# Designing a nanobody against a rhodanese domain-containing protein

Our target is a rhodanese domain-containing protein from Eubacteriales.

Here is its sequence: MKLLLKKYLIKYEDIKDEITVDVRTKEQYSENNVFKYNIPIMTKEEHDFLHRHLFWAEVIVIYGMIKNIKEITKDLIRVSHNKTKALIIGCSKGRLRSPTMWAYAKLIGINAKVLENGILGIKKY

And here is the starting nanobody, numbered sequentially along the chain: QVQLQESGGGLVQAGGSLRLTCALSERTSSIFAAGWFRQPPGKEREFVASLSWSGGSTHYTDSVKGRFTISRDNAENTLYLQMNSLKTEDTAVYYCAALAPGSPSKPGLDVYWGQGTQVTVSS

Predicted complex (target, then binder):
């Protein structure tokens, strides 16, 4: 995954007309909503469980996406205008949730990139 | 929902080997990951090794790399820890654990633990 992801990273300053999708929890998005859409991979409860059990973080993130797959798929198709618009996918640090969502978007035929260093890495003036 | 029973612990001299076994009472299709943890005397429980159930990828704490091997047997619903070149610092109660769905009344994931098996490595 890391080697395949490398060429799909994008810096915040390089985003132009792509549609931005925040895959953090609804609660995280409500606190900081720089991106246009929120499509959470997991609930707050699932995210809290992940932090208690970091040894299995990848498995926990995949479980959350599979559990929510119907709603995630519907929302990805909607925000990409039936797969015709490119997406920029971001999470807090860009290390787990956004690469996981990117892999799924690619699997279902949506052109997508991942925000390098995540939403928390965006510089502010 | 998932019950785990460890066996295979015991007393062994340094440099020796033991194989720990963890019997799982539920079908393996409901388990997402499993692993081994240990609690040395007077210390907190620490991670030893883990295995993802579908992909078979493994992870080890640094102090056991090259000496311990985690594996599983699909046919017998069993998780193993092969421990070679044992050292006195490996003395601990060893626990197996599984990441699996919670009860129907508490949806989501949960971690299920065995009761533990003692491993004592003498010099």
């Amino acid at each position: 995954m890391k080697l395949l992801l490398k060429k799909y990273l994008i810096k915040y300053e390089d985003i132009k007309d792509e549609i931005t999708v925040d895959v953090r929890t609804k609660e995280q998005y409500s606190e900081n909503n720089v991106f246009k859409y929120n499509i959470p991979i997991m609930t707050k409860e699932e995210h809290d469980f992940l932090h208690r059990h970091l040894f299995w973080a990848e498995v926990i993130v995949i479980y959350g996406m599979i559990k929510n797959i119907k709603e995630i798929t519907k929302d990805l198709i909607r925000v990409s205008h039936n797969k015709t618009k490119a997406l920029i996918i971001g999470c807090s640090k860009g290390r787990l949730r956004s690469p996981t969502m990117w892999a799924y978007a690619k699997l279902i035929g949506i052109n997508a990139k991942v925000l390098e260093n995540g939403i928390l890495g965006i510089k502010k003036y | 929902q998932v019950q785990l029973q460890e066996s295979g612990g015991g007393l062994v001299q340094a440099g020796g080997s033991l194989r720990l076994t963890c019997a799982l009472s539920e079908r393996t299709s409901s388990i997402f990951a499993a692993g081994w943890f240990r609690q040395p005397p007077g210390k907190e429980r620490e991670f030893v090794a883990s295995l993802s159930w579908s992909g078979g990828s493994t992870h080890y704490t640094d102090s056991v790399k090259g000496r311990f091997t985690i594996s599983r047997d699909n046919a017998e619903n069993t998780l193993y820890l092969q421990m070679n070149s044992l050292k006195t610092e490996d003395t601990a109660v060893y626990y197996c654990a599984a990441l699996a769905p919670g009860s129907p009344s508490k949806p989501g994931l949960d971690v299920y633990w065995g009761q533990g098996t003692q491993v004592t490595v003498s010099s």

All the structures and effects we discuss come from a prediction model rather than from measurement, and real binding may differ.

## The CDR3 and CDR1 loops

We begin with L99W, in the binder's CDR3. The modeled complex suggests that this substitution greatly loosens binding compared with the parent, our term for the best design so far. The leucine rests against target residues F49, W56 and V59, and with tryptophan there, the model cannot place the binder reliably. Perhaps the double ring is too bulky for that space. We keep L99.

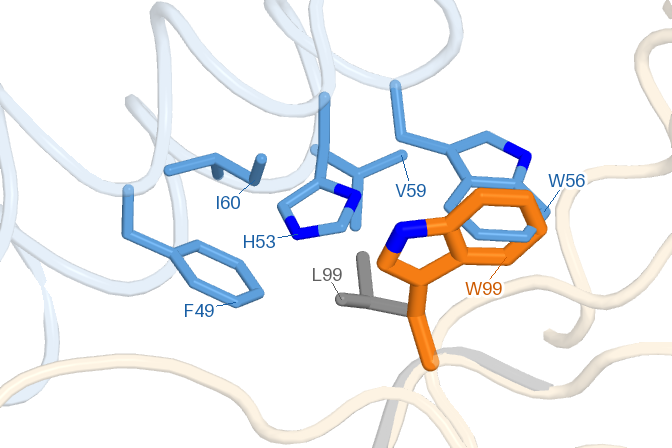
L99W is laid onto the parent's pose, with the old side chain in gray, the new one in orange, and target residues F49, H53, W56, V59 and I60 in blue. The close-ups each come from a single predicted structure, whose polar contacts are dashed; some don't hold up in repeat predictions, and the text doesn't count them.

Next we move to CDR1. Where F32L is made, the binder's predicted affinity climbs. Phenylalanine and leucine both lie against the target's V59 and Y63, so the contacts alone don't explain the gain. A smaller, branched hydrophobic side chain may simply fit more comfortably. This variant becomes the parent.

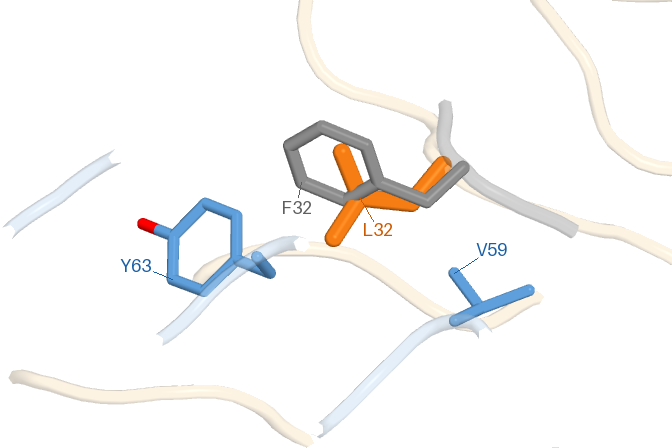
F32L is shown beside target residues V59 and Y63.

Back in CDR3, we try V111F. The model says it severely weakens the interface. In the parent, the valine touches H53 and W56 of the target, while the variant has no dependable binding arrangement. As with L99W, a plausible reading is that a larger ring crowds the target's aromatic side chains. V111 stays.

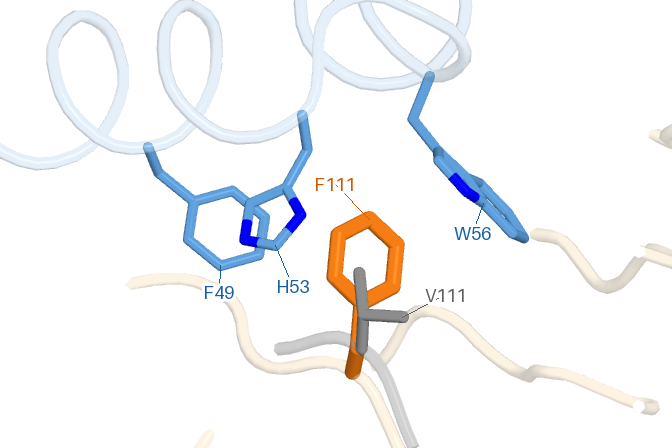
V111F is shown with target residues F49, H53 and W56.

Now consider L109Y, in the same loop. We examine predicted binding, and the result is a gain over the parent. Tyrosine keeps the leucine's contacts with target F49, I60 and Y63, reaches E46 as well, and forms a hydrogen bond to the backbone of I60. There is a price: binder L99 loses touch with target V59 and I60, and binder V111 with target H53. Apparently a ring that covers hydrophobic surface while anchoring its hydroxyl is worth that trade. We carry Y109 forward alongside L32.

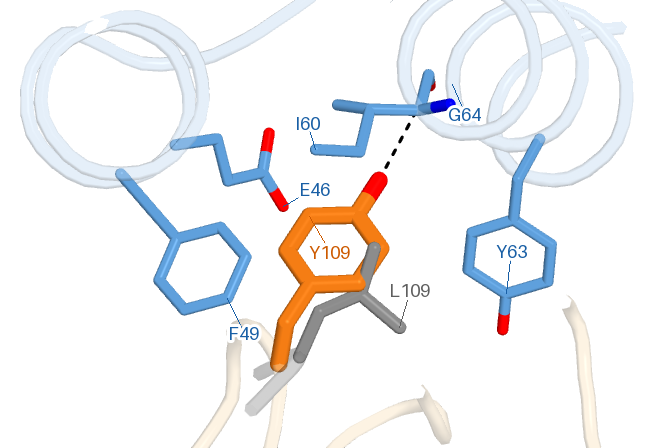
L109Y is shown among target residues E46, F49, I60, Y63 and G64.

What about Y109S? The modeled complex suggests much looser binding than the parent's, and the binder's position becomes uncertain. Serine also has a hydroxyl, but it is probably too short to reach the backbone of target I60, and it has no ring to lay against F49 and Y63. We keep the tyrosine.

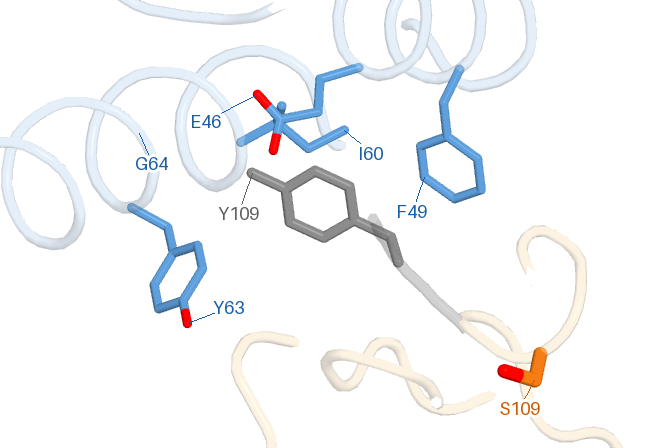
Y109S is laid onto the parent's pose, with target residues E46, F49, I60, Y63 and G64.

We return to CDR1 for L32R. With this substitution, predicted affinity falls steeply. In the current parent, L32 leans on target Y63, and with arginine no convincing complex emerges. A long, charged side chain is costly to pull out of water, which may make it a poor match for this largely nonpolar spot. L32 remains.

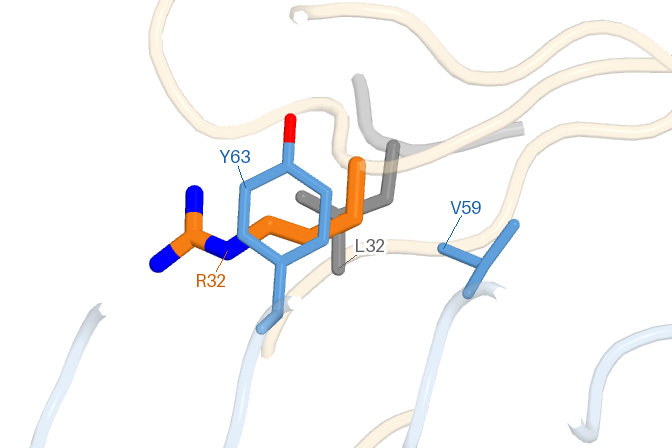
L32R is shown next to target residues V59 and Y63.

The next trial is A98L, in CDR3. The model says it leaves the interface about as strong as before. Alanine only grazes target W56, and so does leucine, so the added bulk seems to find little to engage. Elsewhere, the backbone of binder A34 gains a hydrogen bond to W56, with no evident benefit. We stay with the parent.

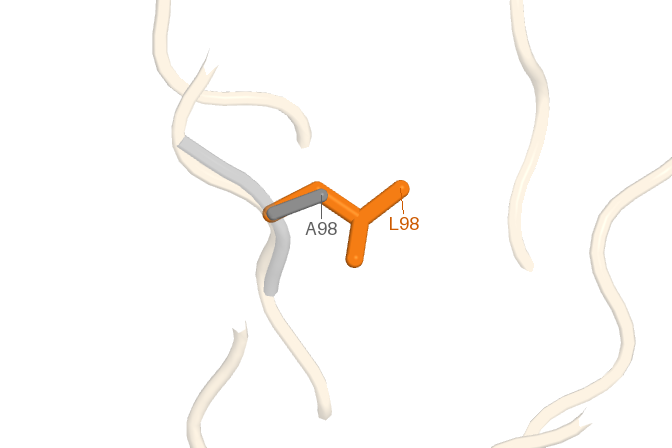
A98L is shown with no target residue near enough to be drawn.

Then comes L32A, in CDR1. When we look at computed binding, we find a large loss relative to the parent. Leucine reaches target Y63, whereas the alanine variant cannot be positioned with confidence, perhaps because a methyl group falls short. Taken together, the trials at position 32 suggest a preference for a medium-sized hydrophobic side chain, and we keep leucine.

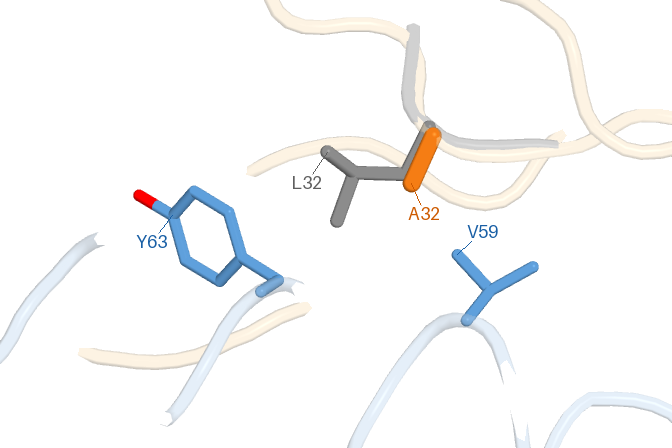
L32A is laid onto the parent's pose, beside target residues V59 and Y63.

## The target's F55 and W56 loop and the neighboring helices

Let's turn to CDR2 and S50V. The modeled complex suggests that this substitution loosens binding sharply. The serine only brushes target F55 and W56, yet with valine the model finds no trustworthy fit. Such light contacts don't explain so large an effect, though the branched shape or the missing hydroxyl could matter. S50 is retained.

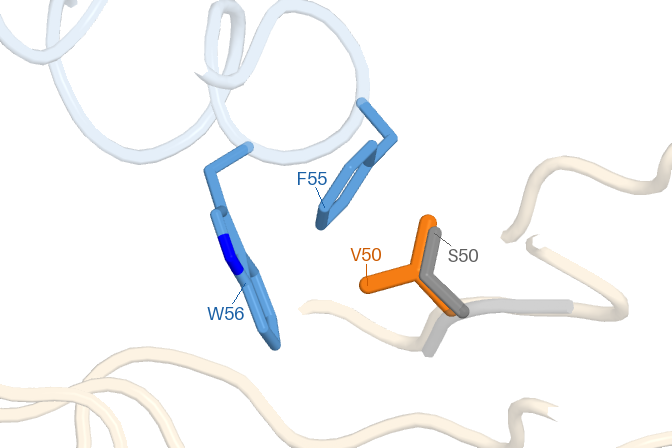
S50V is shown with target residues F55 and W56.

On the helical part of the site, we try Y109V in the binder's CDR3. Here the expected affinity drops a long way. The parent's tyrosine spans target E46, F49, I60 and Y63, while the variant has no well-defined placement. Valine is hydrophobic, but it presumably lacks the reach, and its side chain cannot form a hydrogen bond. The parent stands.

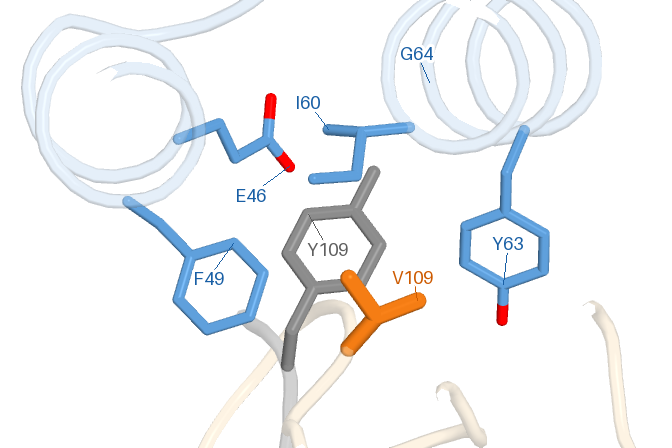
Y109V is shown among target residues E46, F49, I60, Y63 and G64.

Y109G removes that side chain altogether. The model says this greatly weakens the interface. Glycine makes only glancing contact with target F49, and the tyrosine's other contacts vanish, hydrogen bond included. The neighbors adjust: binder L99 picks up target V59, and binder V111 exchanges target W56 for H53. Those shifts apparently cannot make up for the ring, so we keep Y109.

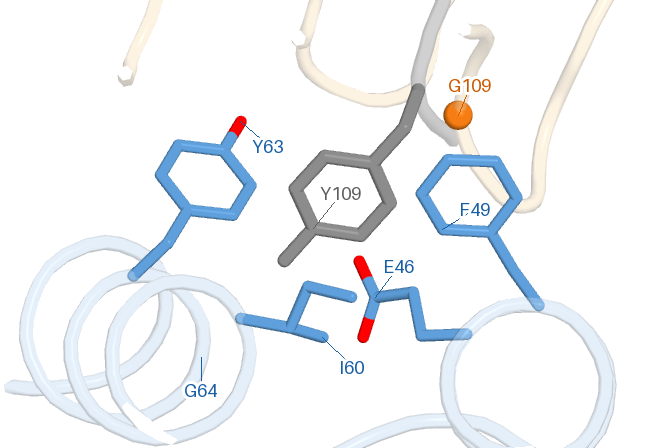
Y109G is shown with target residues E46, F49, I60, Y63 and G64.

Now take G35L, in CDR1. We ask about predicted binding, and the answer is a heavy loss against the parent. The glycine lies just within reach of target W56, and with leucine the model no longer settles on a complex. A glycine with so little contact may still be providing room, either for the target's tryptophan or for the binder's own side chains. G35 stays.

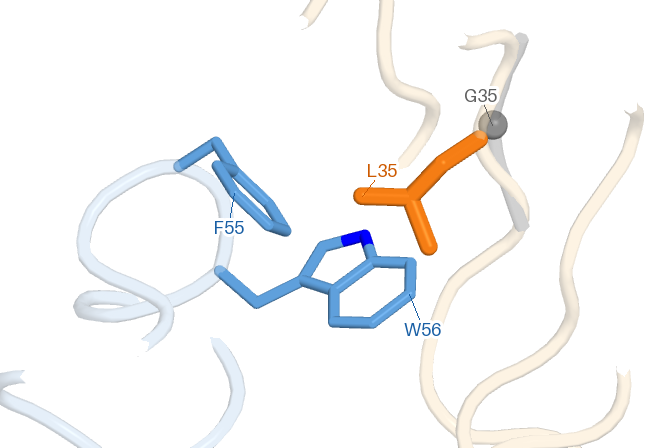
G35L is laid onto the parent's pose, near target residues F55 and W56.

We go back to CDR3 for Y109W. The modeled complex suggests far looser binding than the parent's, with no reliable geometry to inspect. Tryptophan is aromatic and can donate a hydrogen bond, but it is wider than tyrosine and its donor points elsewhere. We can infer that fitting between target F49 and Y63 while reaching the I60 backbone takes a particular shape. Tyrosine remains.

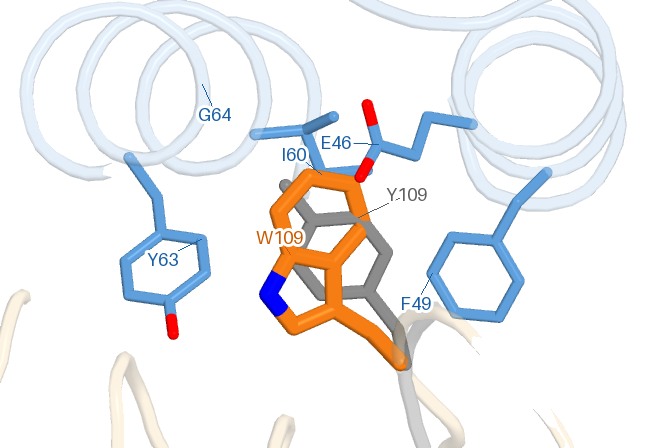
Y109W is shown among target residues E46, F49, I60, Y63 and G64.

Next is A34G, in CDR1. Where this substitution is made, predicted affinity is roughly preserved. Alanine scarcely meets target W56, while the glycine's backbone forms a hydrogen bond to it. We saw a backbone bond from this position with A98L too, and neither time does it come with a clear gain. We keep A34.

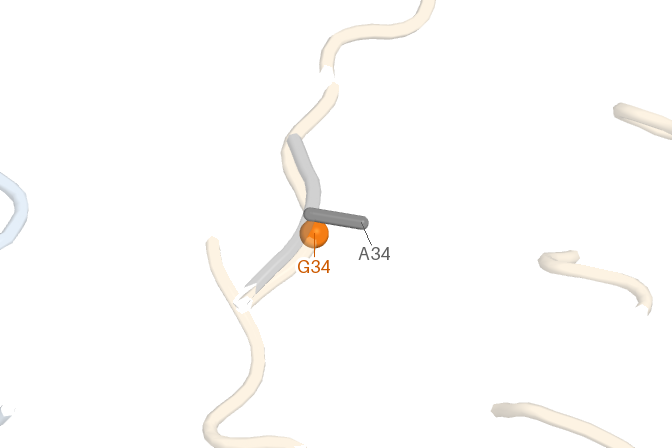
A34G is shown without target residues, as none is close enough to be drawn.

## CDR2 and CDR3 contacts

Now we come to the binder's own position 59, in CDR2, with H59V. The model says this substitution strengthens the interface. The histidine forms a hydrogen bond to target E58; valine gives that up and only skims target F55. Meanwhile, binder S50 gains a hydrogen bond to target W56. The benefit may therefore be indirect, with valine letting CDR2 sit better against the target's loop. This variant becomes the parent, carrying L32, V59 and Y109.

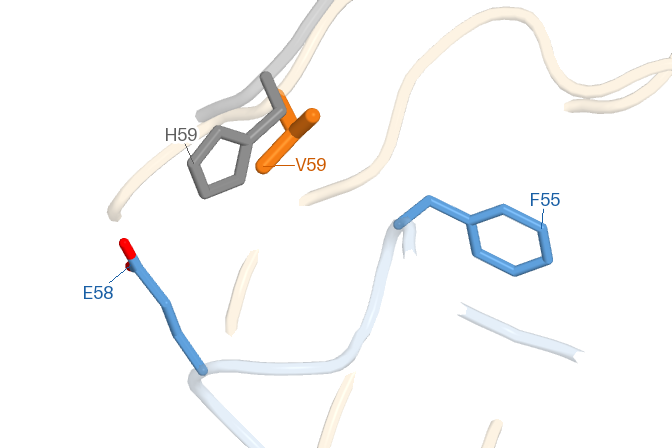
H59V is shown beside target residues F55 and E58.

On this parent, Y109L restores the original CDR3 residue. We examine modeled binding, and the result is a large loss. Leucine still touches target F49, I60 and Y63, but the E46 contact and the hydrogen bond to I60 are gone. Binder L99 regains target V59 and I60, and binder V111 regains target H53. This is our earlier trade run backward, and it supports the idea that tyrosine's reach and anchoring outweigh those neighboring contacts. We keep Y109.

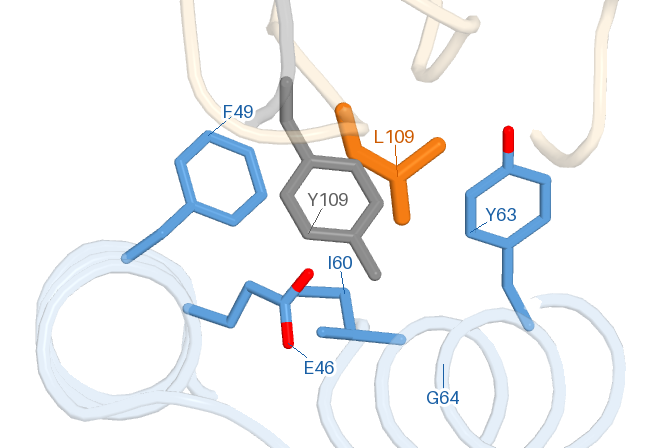
Y109L is shown with target residues E46, F49, I60, Y63 and G64.

## The interface as a whole

The best design combines F32L, H59V and L109Y. It is predicted to bind far better than the starting nanobody, and the model is confident of its interface.

Here is its sequence: QVQLQESGGGLVQAGGSLRLTCALSERTSSILAAGWFRQPPGKEREFVASLSWSGGSTVYTDSVKGRFTISRDNAENTLYLQMNSLKTEDTAVYYCAALAPGSPSKPGYDVYWGQGTQVTVSS

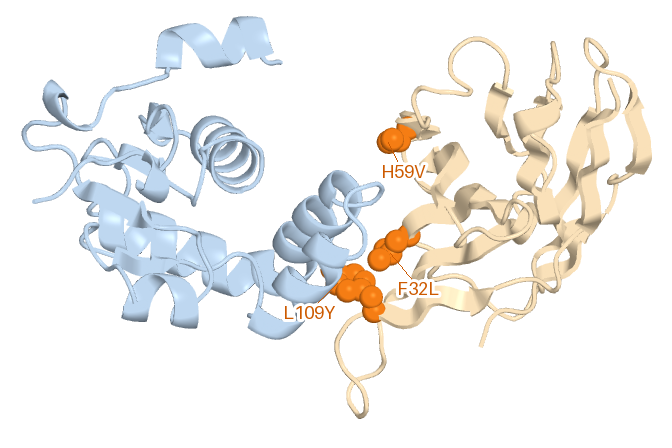
The whole final complex is shown with the target in pale blue, the binder in pale orange, and the side chains changed by F32L, H59V and L109Y as orange spheres.

So what does this target want? The predictions favor a closely fitted, mostly hydrophobic surface around its aromatic residues. Binder A33, F37, L99 and V111 surround target W56, and S50 offers it a hydrogen bond. The binder's framework residues F37 and F47 cover target F55, and its P101 meets target Y63, although no trial tests these residues or A33.

Against the helices, the predictions favor tyrosine at binder position 109, with its ring on the target's surface and a hydrogen bond to the I60 backbone, over every smaller or larger replacement tried. They prefer a medium-sized hydrophobic residue, leucine, at binder position 32, and valine over histidine at 59.

They are indifferent to A34G and A98L, and they advise against arginine or alanine at 32. They also advise against adding bulk near target W56 at binder positions 35, 50, 99 and 111, where glycine, serine, leucine and valine, respectively, remain the favored choices.